The target, a putative Se/S carrier protein-like domain-containing protein from Bacteroidota (possibly just one domain of it): MSTYIFTFESIHHVLKAEKILLSHSISFEIIPTPQDLSTNCGMVIRFSEVDTGQIKKILKEAGLNFEVFKRQQ

The starting design, a 91-residue minibinder: GILFVKNNVKKKYFLVIWELDDGRKVKGKINYPLKEKYQKMIVKAMKELIPPKMSDEEVKENLEKIKRLIKRVLGNSEFKGKKINMEIELQ

Structure prediction before any mutation:
């Protein structure tokens, strides 16, 4: 089972991403930042078992910067 | 900054008191003890959304954003289906 973690520059950018994802009816979870990721933001967005290509495109078109980390479970 | 943090497993609460530069305080209490990862998440969210200088109106707006985010995170966790009450307010 693969999951993808998107990290953002700040909680303000997480809030913007949340709004965009909801407007596109995309399922996601917001979780505390895993301790093995070095980021100033305390929250990240997690997606499970999806092709993240569309998600990256949508968020980039909205002007958001993010990093993506893949987790294998 | 953070004045006080208490996570009480016996009495079933998590409490944080945040002080703004002008001496105003924000008190947040959740009716359930939290694992450390959630405690850190809340503290970081307060730091980012409740910076030292804000009007009362801005603080209230950002407290509602913090409440919504916390509820979303806890609803996707081991707290799913539990009745979680949060009181987060400017003192």
């Amino acid at each position: 089972m693969s999951t993808y973690i998107f990290t953002f520059e700040s909680i303000h950018h997480v809030l913007k991403a949340e709004k965009i994802l909801l407007s596109h009816s995309i399922s996601f979870e917001i979780i505390p930042t895993p301790q093995d990721l070095s980021t100033n933001c305390g929250m990240v967005i997690r997606f499970s078992e999806v092709d993240t290509g569309q998600i990256k495109k949508i968020l980039k078109e909205a002007g958001l910067n993010f990093e993506v980390f893949k987790r294998q479970q | 900054g953070i004045l006080f943090v208490k996570n009480n497993v016996k009495k079933k609460y998590f409490l944080v008191i945040w002080e703004l530069d002008d001496g105003r305080k924000v008190k947040g209490k959740i009716n359930y003890p939290l694992k450390e990862k959630y405690q850190k998440m809340i503290v970081k969210a307060m730091k980012e959304l409740i910076p030292p200088k804000m009007s009362d109106e801005e603080v209230k707006e950002n407290l509602e954003k913090i409440k919504r985010l916390i509820k979303r995170v806890l609803g996707n966790s081991e707290f799913k289906g539990k009745k979680i009450n949060m009181e987060i307010e400017l003192q």

The site on the target spanned a helix (I11, H12, L15, K16, E18, K19, L22), strand residues (E29 to P32, and M43) and nearby loops (F28, and T39 to G42). It combined a hydrophobic patch with charged side chains and accessible backbone. All structures and outcomes here were computed, and none was measured.

The binder met this site mainly with two helices. From the first, K37, Y38 and M41 lay against target P32, while K44 touched target G42, and E48 and L49 met target I11. From the second, L69 and V73 covered hydrophobic residues, while R68 and R72 formed salt bridges with target E18. Every mutation below was made in the binder.

## Mutant 1: Y38R/L49K/L69K

Y38R/L49K/L69K scored far below the starting design, which remained the running best. Y38 had rested on target P32, L49 on target I11 and H12, and L69 on target I11, L15 and M43. The mutant had no reliable pose from which to read new contacts. Putting positive charges against largely nonpolar surface was probably costly, since a buried charge gives up its water, but the blame could not be assigned to any one mutation.

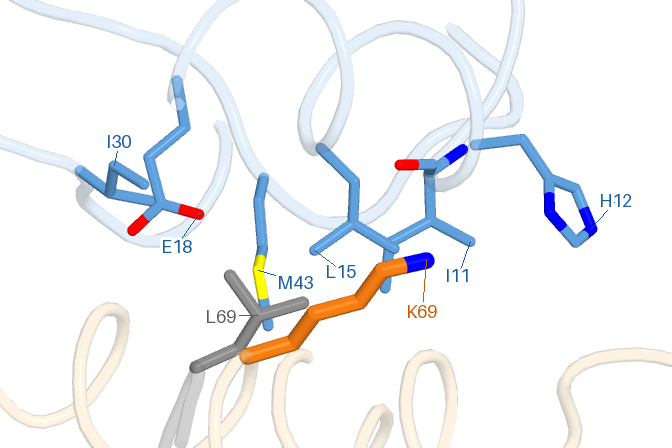
L69K near target I11, L15 and M43, with the mutant laid onto the earlier design's pose, the old side chain in gray, the new one in orange and target residues in blue. Dashes in these pictures mark polar contacts in a single prediction; a bond that most other predictions lack is treated as absent in the text.

## Mutant 2: A45M/E48Q/L69Y

A45M/E48Q/L69Y was a much poorer predicted binder than the running best. A45 had only grazed target I11 and M43, and E48 had packed on target I11 and hydrogen-bonded to its backbone. The mutations enlarged positions 45 and 69 and removed the charge at 48. Crowding was a plausible cause, though the placement was too uncertain to show it.

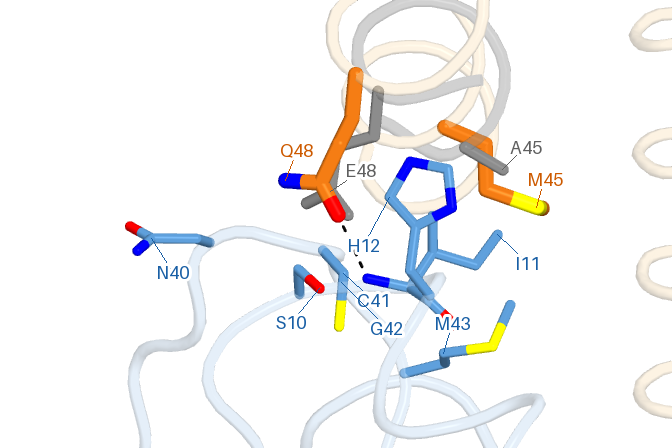
E48Q and A45M, with target I11, H12 and N40 to M43.

## Mutant 3: E48K

E48K scored below the running best. Glutamate can accept a hydrogen bond from a backbone NH, whereas the lysine side chain can only donate. Losing the bond to target I11 was therefore a likely explanation, although no dependable pose emerged for the lysine.

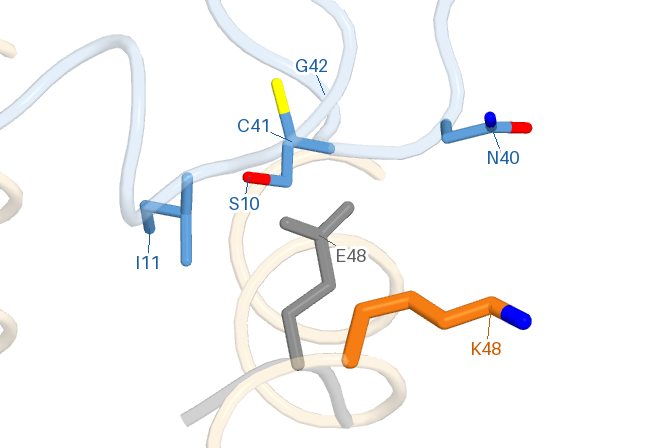
E48K beside target S10, I11 and N40 to G42.

## Mutant 4: L69W

With L69W alone, the design fell far below the running best. Leucine had fitted among target I11, L15 and M43, and with tryptophan the binder could not be placed confidently. Tryptophan is also hydrophobic, so the likelier problem was a large, rigid ring in a space suited to leucine.

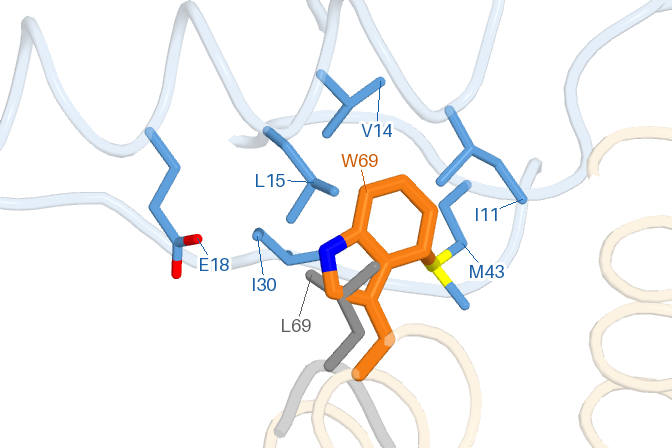
L69W among target I11, V14, L15, I30 and M43.

## Mutant 5: R72F

R72F made a poorer predicted binder. Arginine had done two jobs, packing against target E18, F28 and I30 while its charged tip paired with E18. Phenylalanine offers nonpolar surface but cannot form a salt bridge. The mutant's pose was uncertain, so the importance of arginine's charge and reach remained an inference.

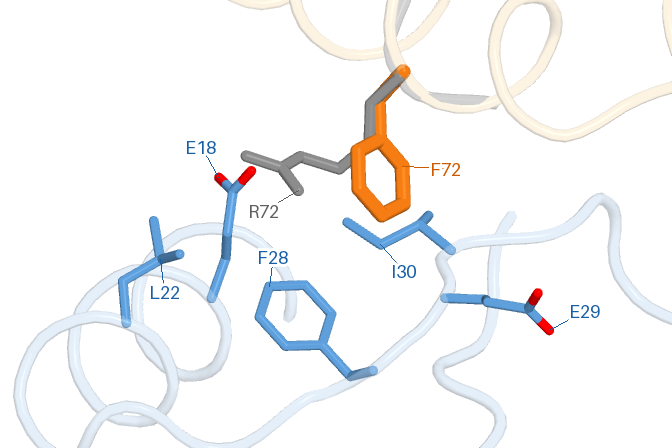
R72F near target E18, F28 and I30, with the mutant laid onto the earlier design's pose.

## Mutant 6: L69M

L69M scored below the running best, by less than L69W had. Methionine is nonpolar and close to leucine in size, yet it too left the pose unresolved. Its unbranched, flexible chain may have filled the space at target I11, L15 and M43 less well, suggesting that shape mattered here as well as hydrophobicity.

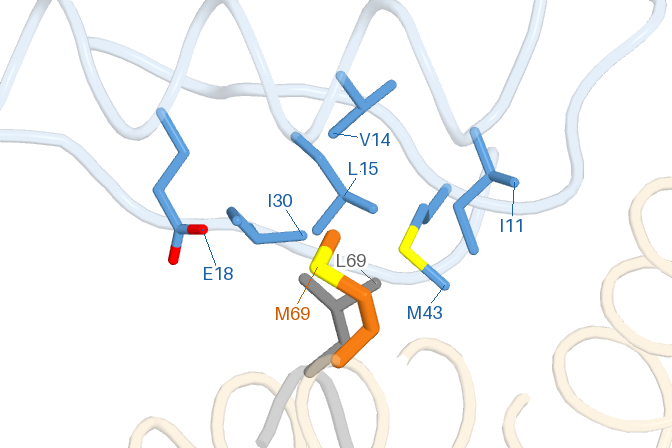
L69M with target I11, V14, L15, I30 and M43.

## Mutant 7: Y38M/R68Y

The double mutant Y38M/R68Y was a poorer predicted binder than the running best. M38 hardly reached target P32, on which tyrosine had packed. Y68 lay against target E18 and hydrogen-bonded to it, replacing the salt bridge.

Elsewhere, binder R72 lost its packing on target F28 and I30. Binder M41 gained contact with target G42, and binder K44 packed on target N40 and bonded to its backbone. These gains apparently did not offset the losses, and the effects of the two mutations could not be separated.

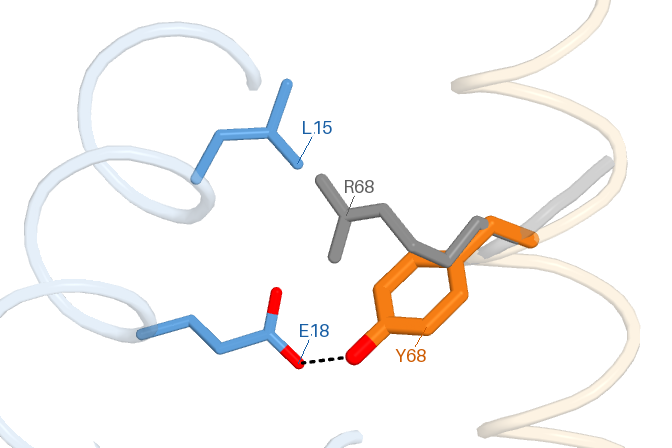
R68Y beside target L15 and E18.

## Mutant 8: M41F/A45L/E48K

M41F/A45L/E48K scored far below the running best and gave no trustworthy pose. M41 had packed on target P32 and M43, with A45 at the edge of target I11 and M43. The drop exceeded that of E48K alone, suggesting that extra bulk at 41, 45 or both added to the damage.

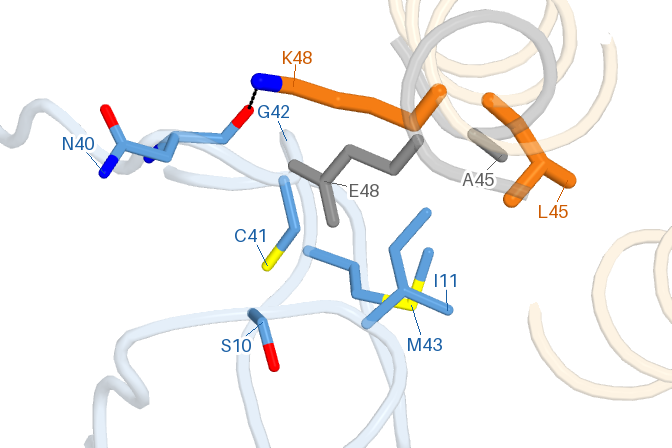
E48K and A45L near target I11 and N40 to M43.

## Mutant 9: E48Y/R72W

E48Y/R72W was a far poorer predicted binder. Aromatic rings replaced both the glutamate that bonded to the backbone of target I11 and the arginine that paired with target E18. Their new contacts could not be established, but the result agreed with the earlier single mutations at these positions.

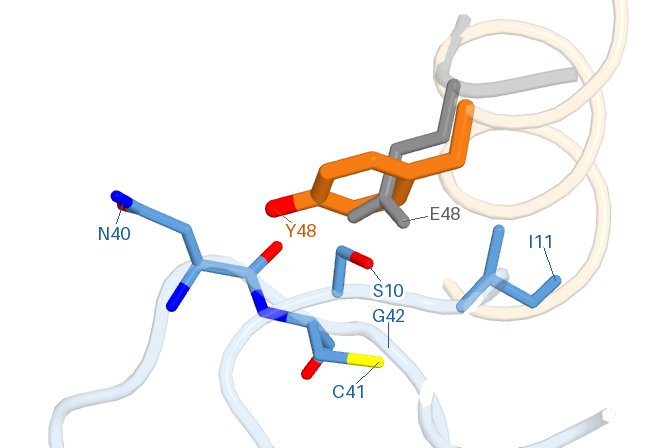
E48Y near target S10, I11 and N40 to G42, with the mutant laid onto the earlier design's pose.

## Mutant 10: K44N

K44N scored about level with the running best and was not kept. Lysine had packed on target G42. Asparagine preserved that contact and added a hydrogen bond to the G42 backbone. An extra hydrogen bond need not help, perhaps because both partners must give up bonds to water to form it.

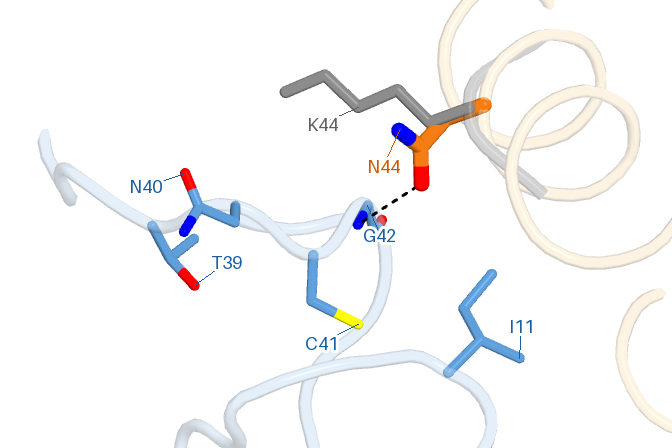
K44N beside the target loop from T39 to G42.

## Mutant 11: M41D/E48F/R72K

M41D/E48F/R72K landed far below the running best. It put a negative charge where methionine had met target P32 and M43, removed the acceptor for the target I11 backbone, and shortened the positive side chain facing target E18. Any of these could have contributed, and the modelled complex was too uncertain to distinguish them.

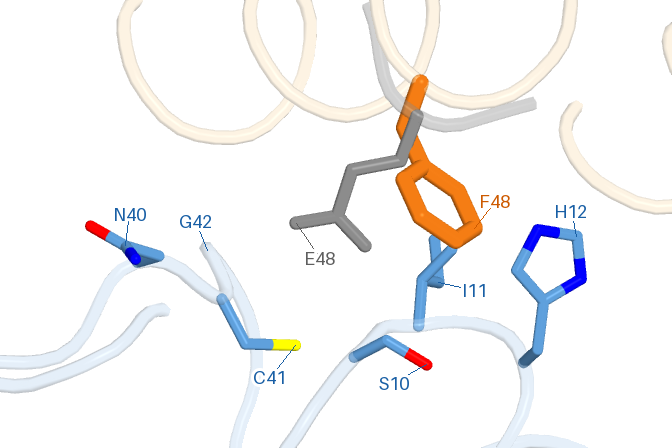
E48F near target I11, H12 and N40 to G42, with the mutant laid onto the earlier design's pose.

## Mutant 12: M41A

M41A scored above the starting design and became the running best. Despite its size, alanine still packed on target P32 and M43. Binder A45 now packed on target I11, binder E48 gained a backbone hydrogen bond with target H12, and binder R72 reached target L22. A small, nonpolar residue may have let the helix settle more snugly against the target. That reading also fitted the poorer mutants carrying phenylalanine or aspartate here, though both had other mutations.

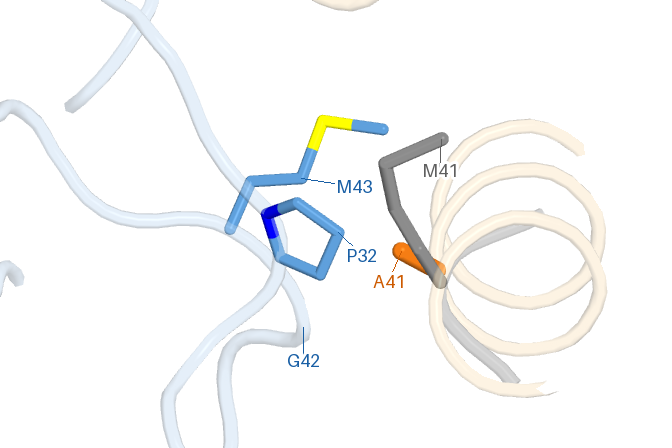
M41A facing target P32, G42 and M43.

## Mutant 13: P33A/L63I

Added to M41A, P33A/L63I gave a better predicted binder and became the running best. Neither position, 33 in a loop or 63 in the second helix, touched the target consistently before or after. Binder N76 did gain a hydrogen bond to the backbone of target I30. An indirect adjustment of the binder's shape was possible, but the contacts did not reveal how it arose or which mutation mattered.

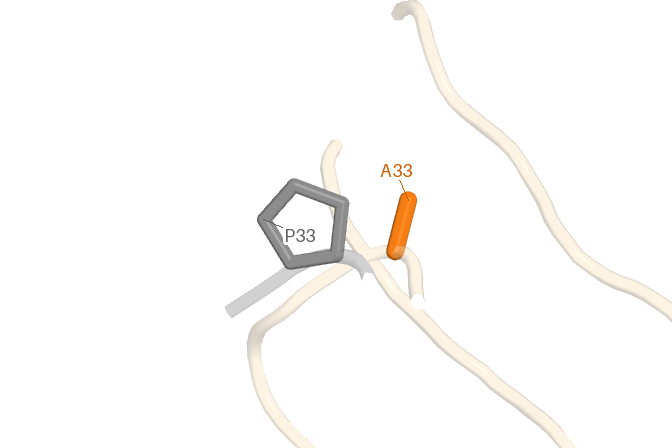
P33A, with no target residue close enough to be drawn.

## Mutant 14: V9K

V9K scored much the same as the running best and was set aside. Neither valine nor lysine at this loop position made lasting contact with the target. Binder V73 picked up packing on target I31, without a clear benefit.

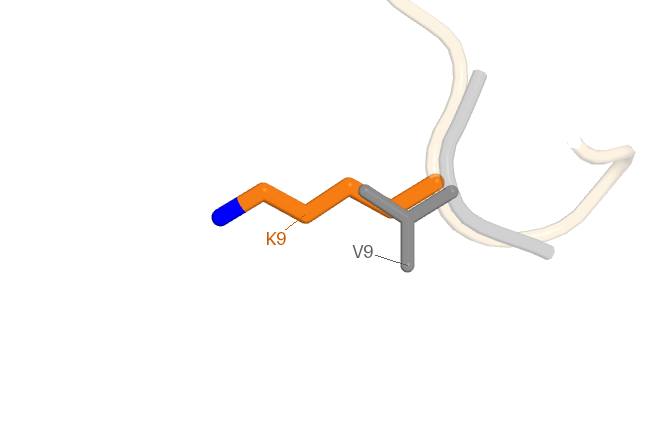
V9K, with no target residue near enough to be shown.

## Mutant 15: Y38I/L69F

Y38I/L69F scored far below the running best, with no convincing pose. Y38 had packed on target P32, and L69 by now touched target I30 as well as I11, L15 and M43. The result matched the other replacements of L69, pointing again to a tight shape requirement, although losing the ring at 38 may also have contributed.

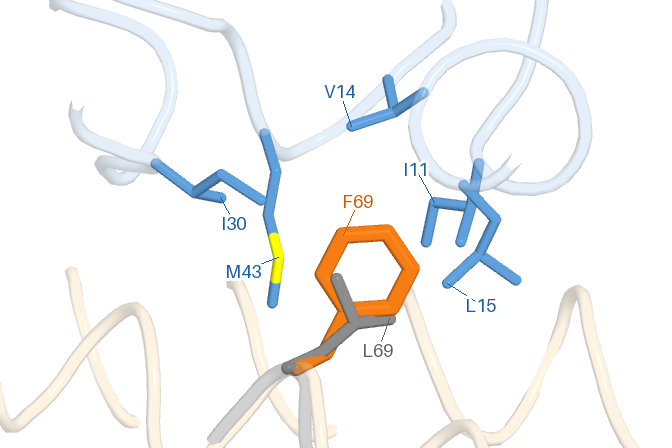
L69F among target I11, V14, L15, I30 and M43.

## Mutant 16: G28L/K37Q/G75S

G28L/K37Q/G75S was a better predicted binder than the running best and replaced it. Q37 packed on target P32 as lysine had. Binder positions 28, in a strand, and 75, in the second helix, made no sustained target contact in either form.

Binder R68 gained packing on target L15 and a hydrogen bond to its backbone, and binder S77 gained a backbone hydrogen bond with target E29. Packing was lost between binder L69 and target M43, binder R72 and target E18, and binder V73 and target P32. Replacing flexible glycines may have steadied the fold, but no mutation was tested alone.

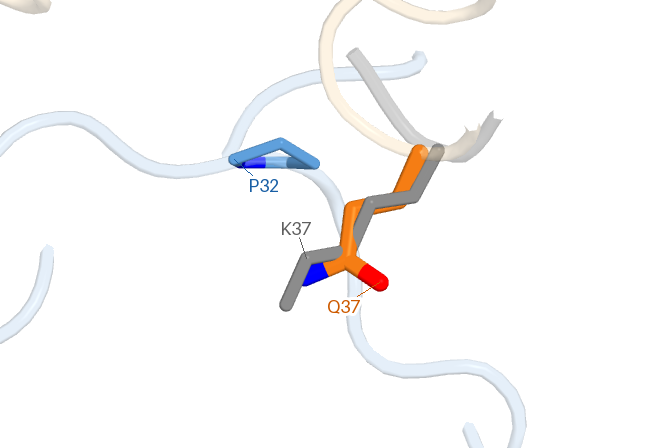
K37Q beside target P32.

## What the predictions favored

The best design overall carried G28L/P33A/K37Q/M41A/L63I/G75S. It scored far above the start and had a confidently predicted interface.

Its sequence: GILFVKNNVKKKYFLVIWELDDGRKVKLKINYALKEQYQKAIVKAMKELIPPKMSDEEVKENIEKIKRLIKRVLSNSEFKGKKINMEIELQ

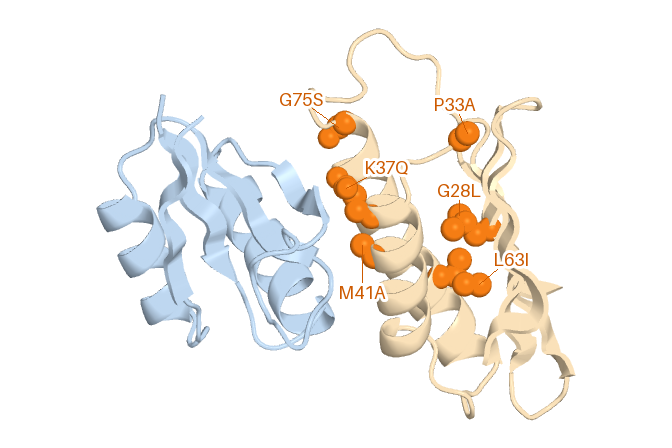
The whole final complex, with the target in pale blue, the binder in pale orange and side chains that differ from the start as orange spheres.

Against the target's hydrophobic patch, the predictions favored a close fit over added bulk. Binder L69 sat on target I11, L15 and I30, and every mutant that replaced it scored lower. Binder L49 covered target I11 and L15, and V73 covered target I30 and M43. Alanine was favored at binder position 41, facing target P32 and M43. Binder A45 on target I11, and Q37 and Y38 on target P32, completed the packing, though these positions were never varied alone.

Around that patch, the predictions favored specific polar partners: glutamate at binder position 48 for the target backbone at I11 and H12, and arginine at 72 for target E18, with support from R68. Binder N76 and S77 bonded to the target strand at I30 and E29, while position 44 tolerated lysine or asparagine. The changes to avoid, on these predictions, were large rings or charges in the hydrophobic center and the loss of E48 or R72.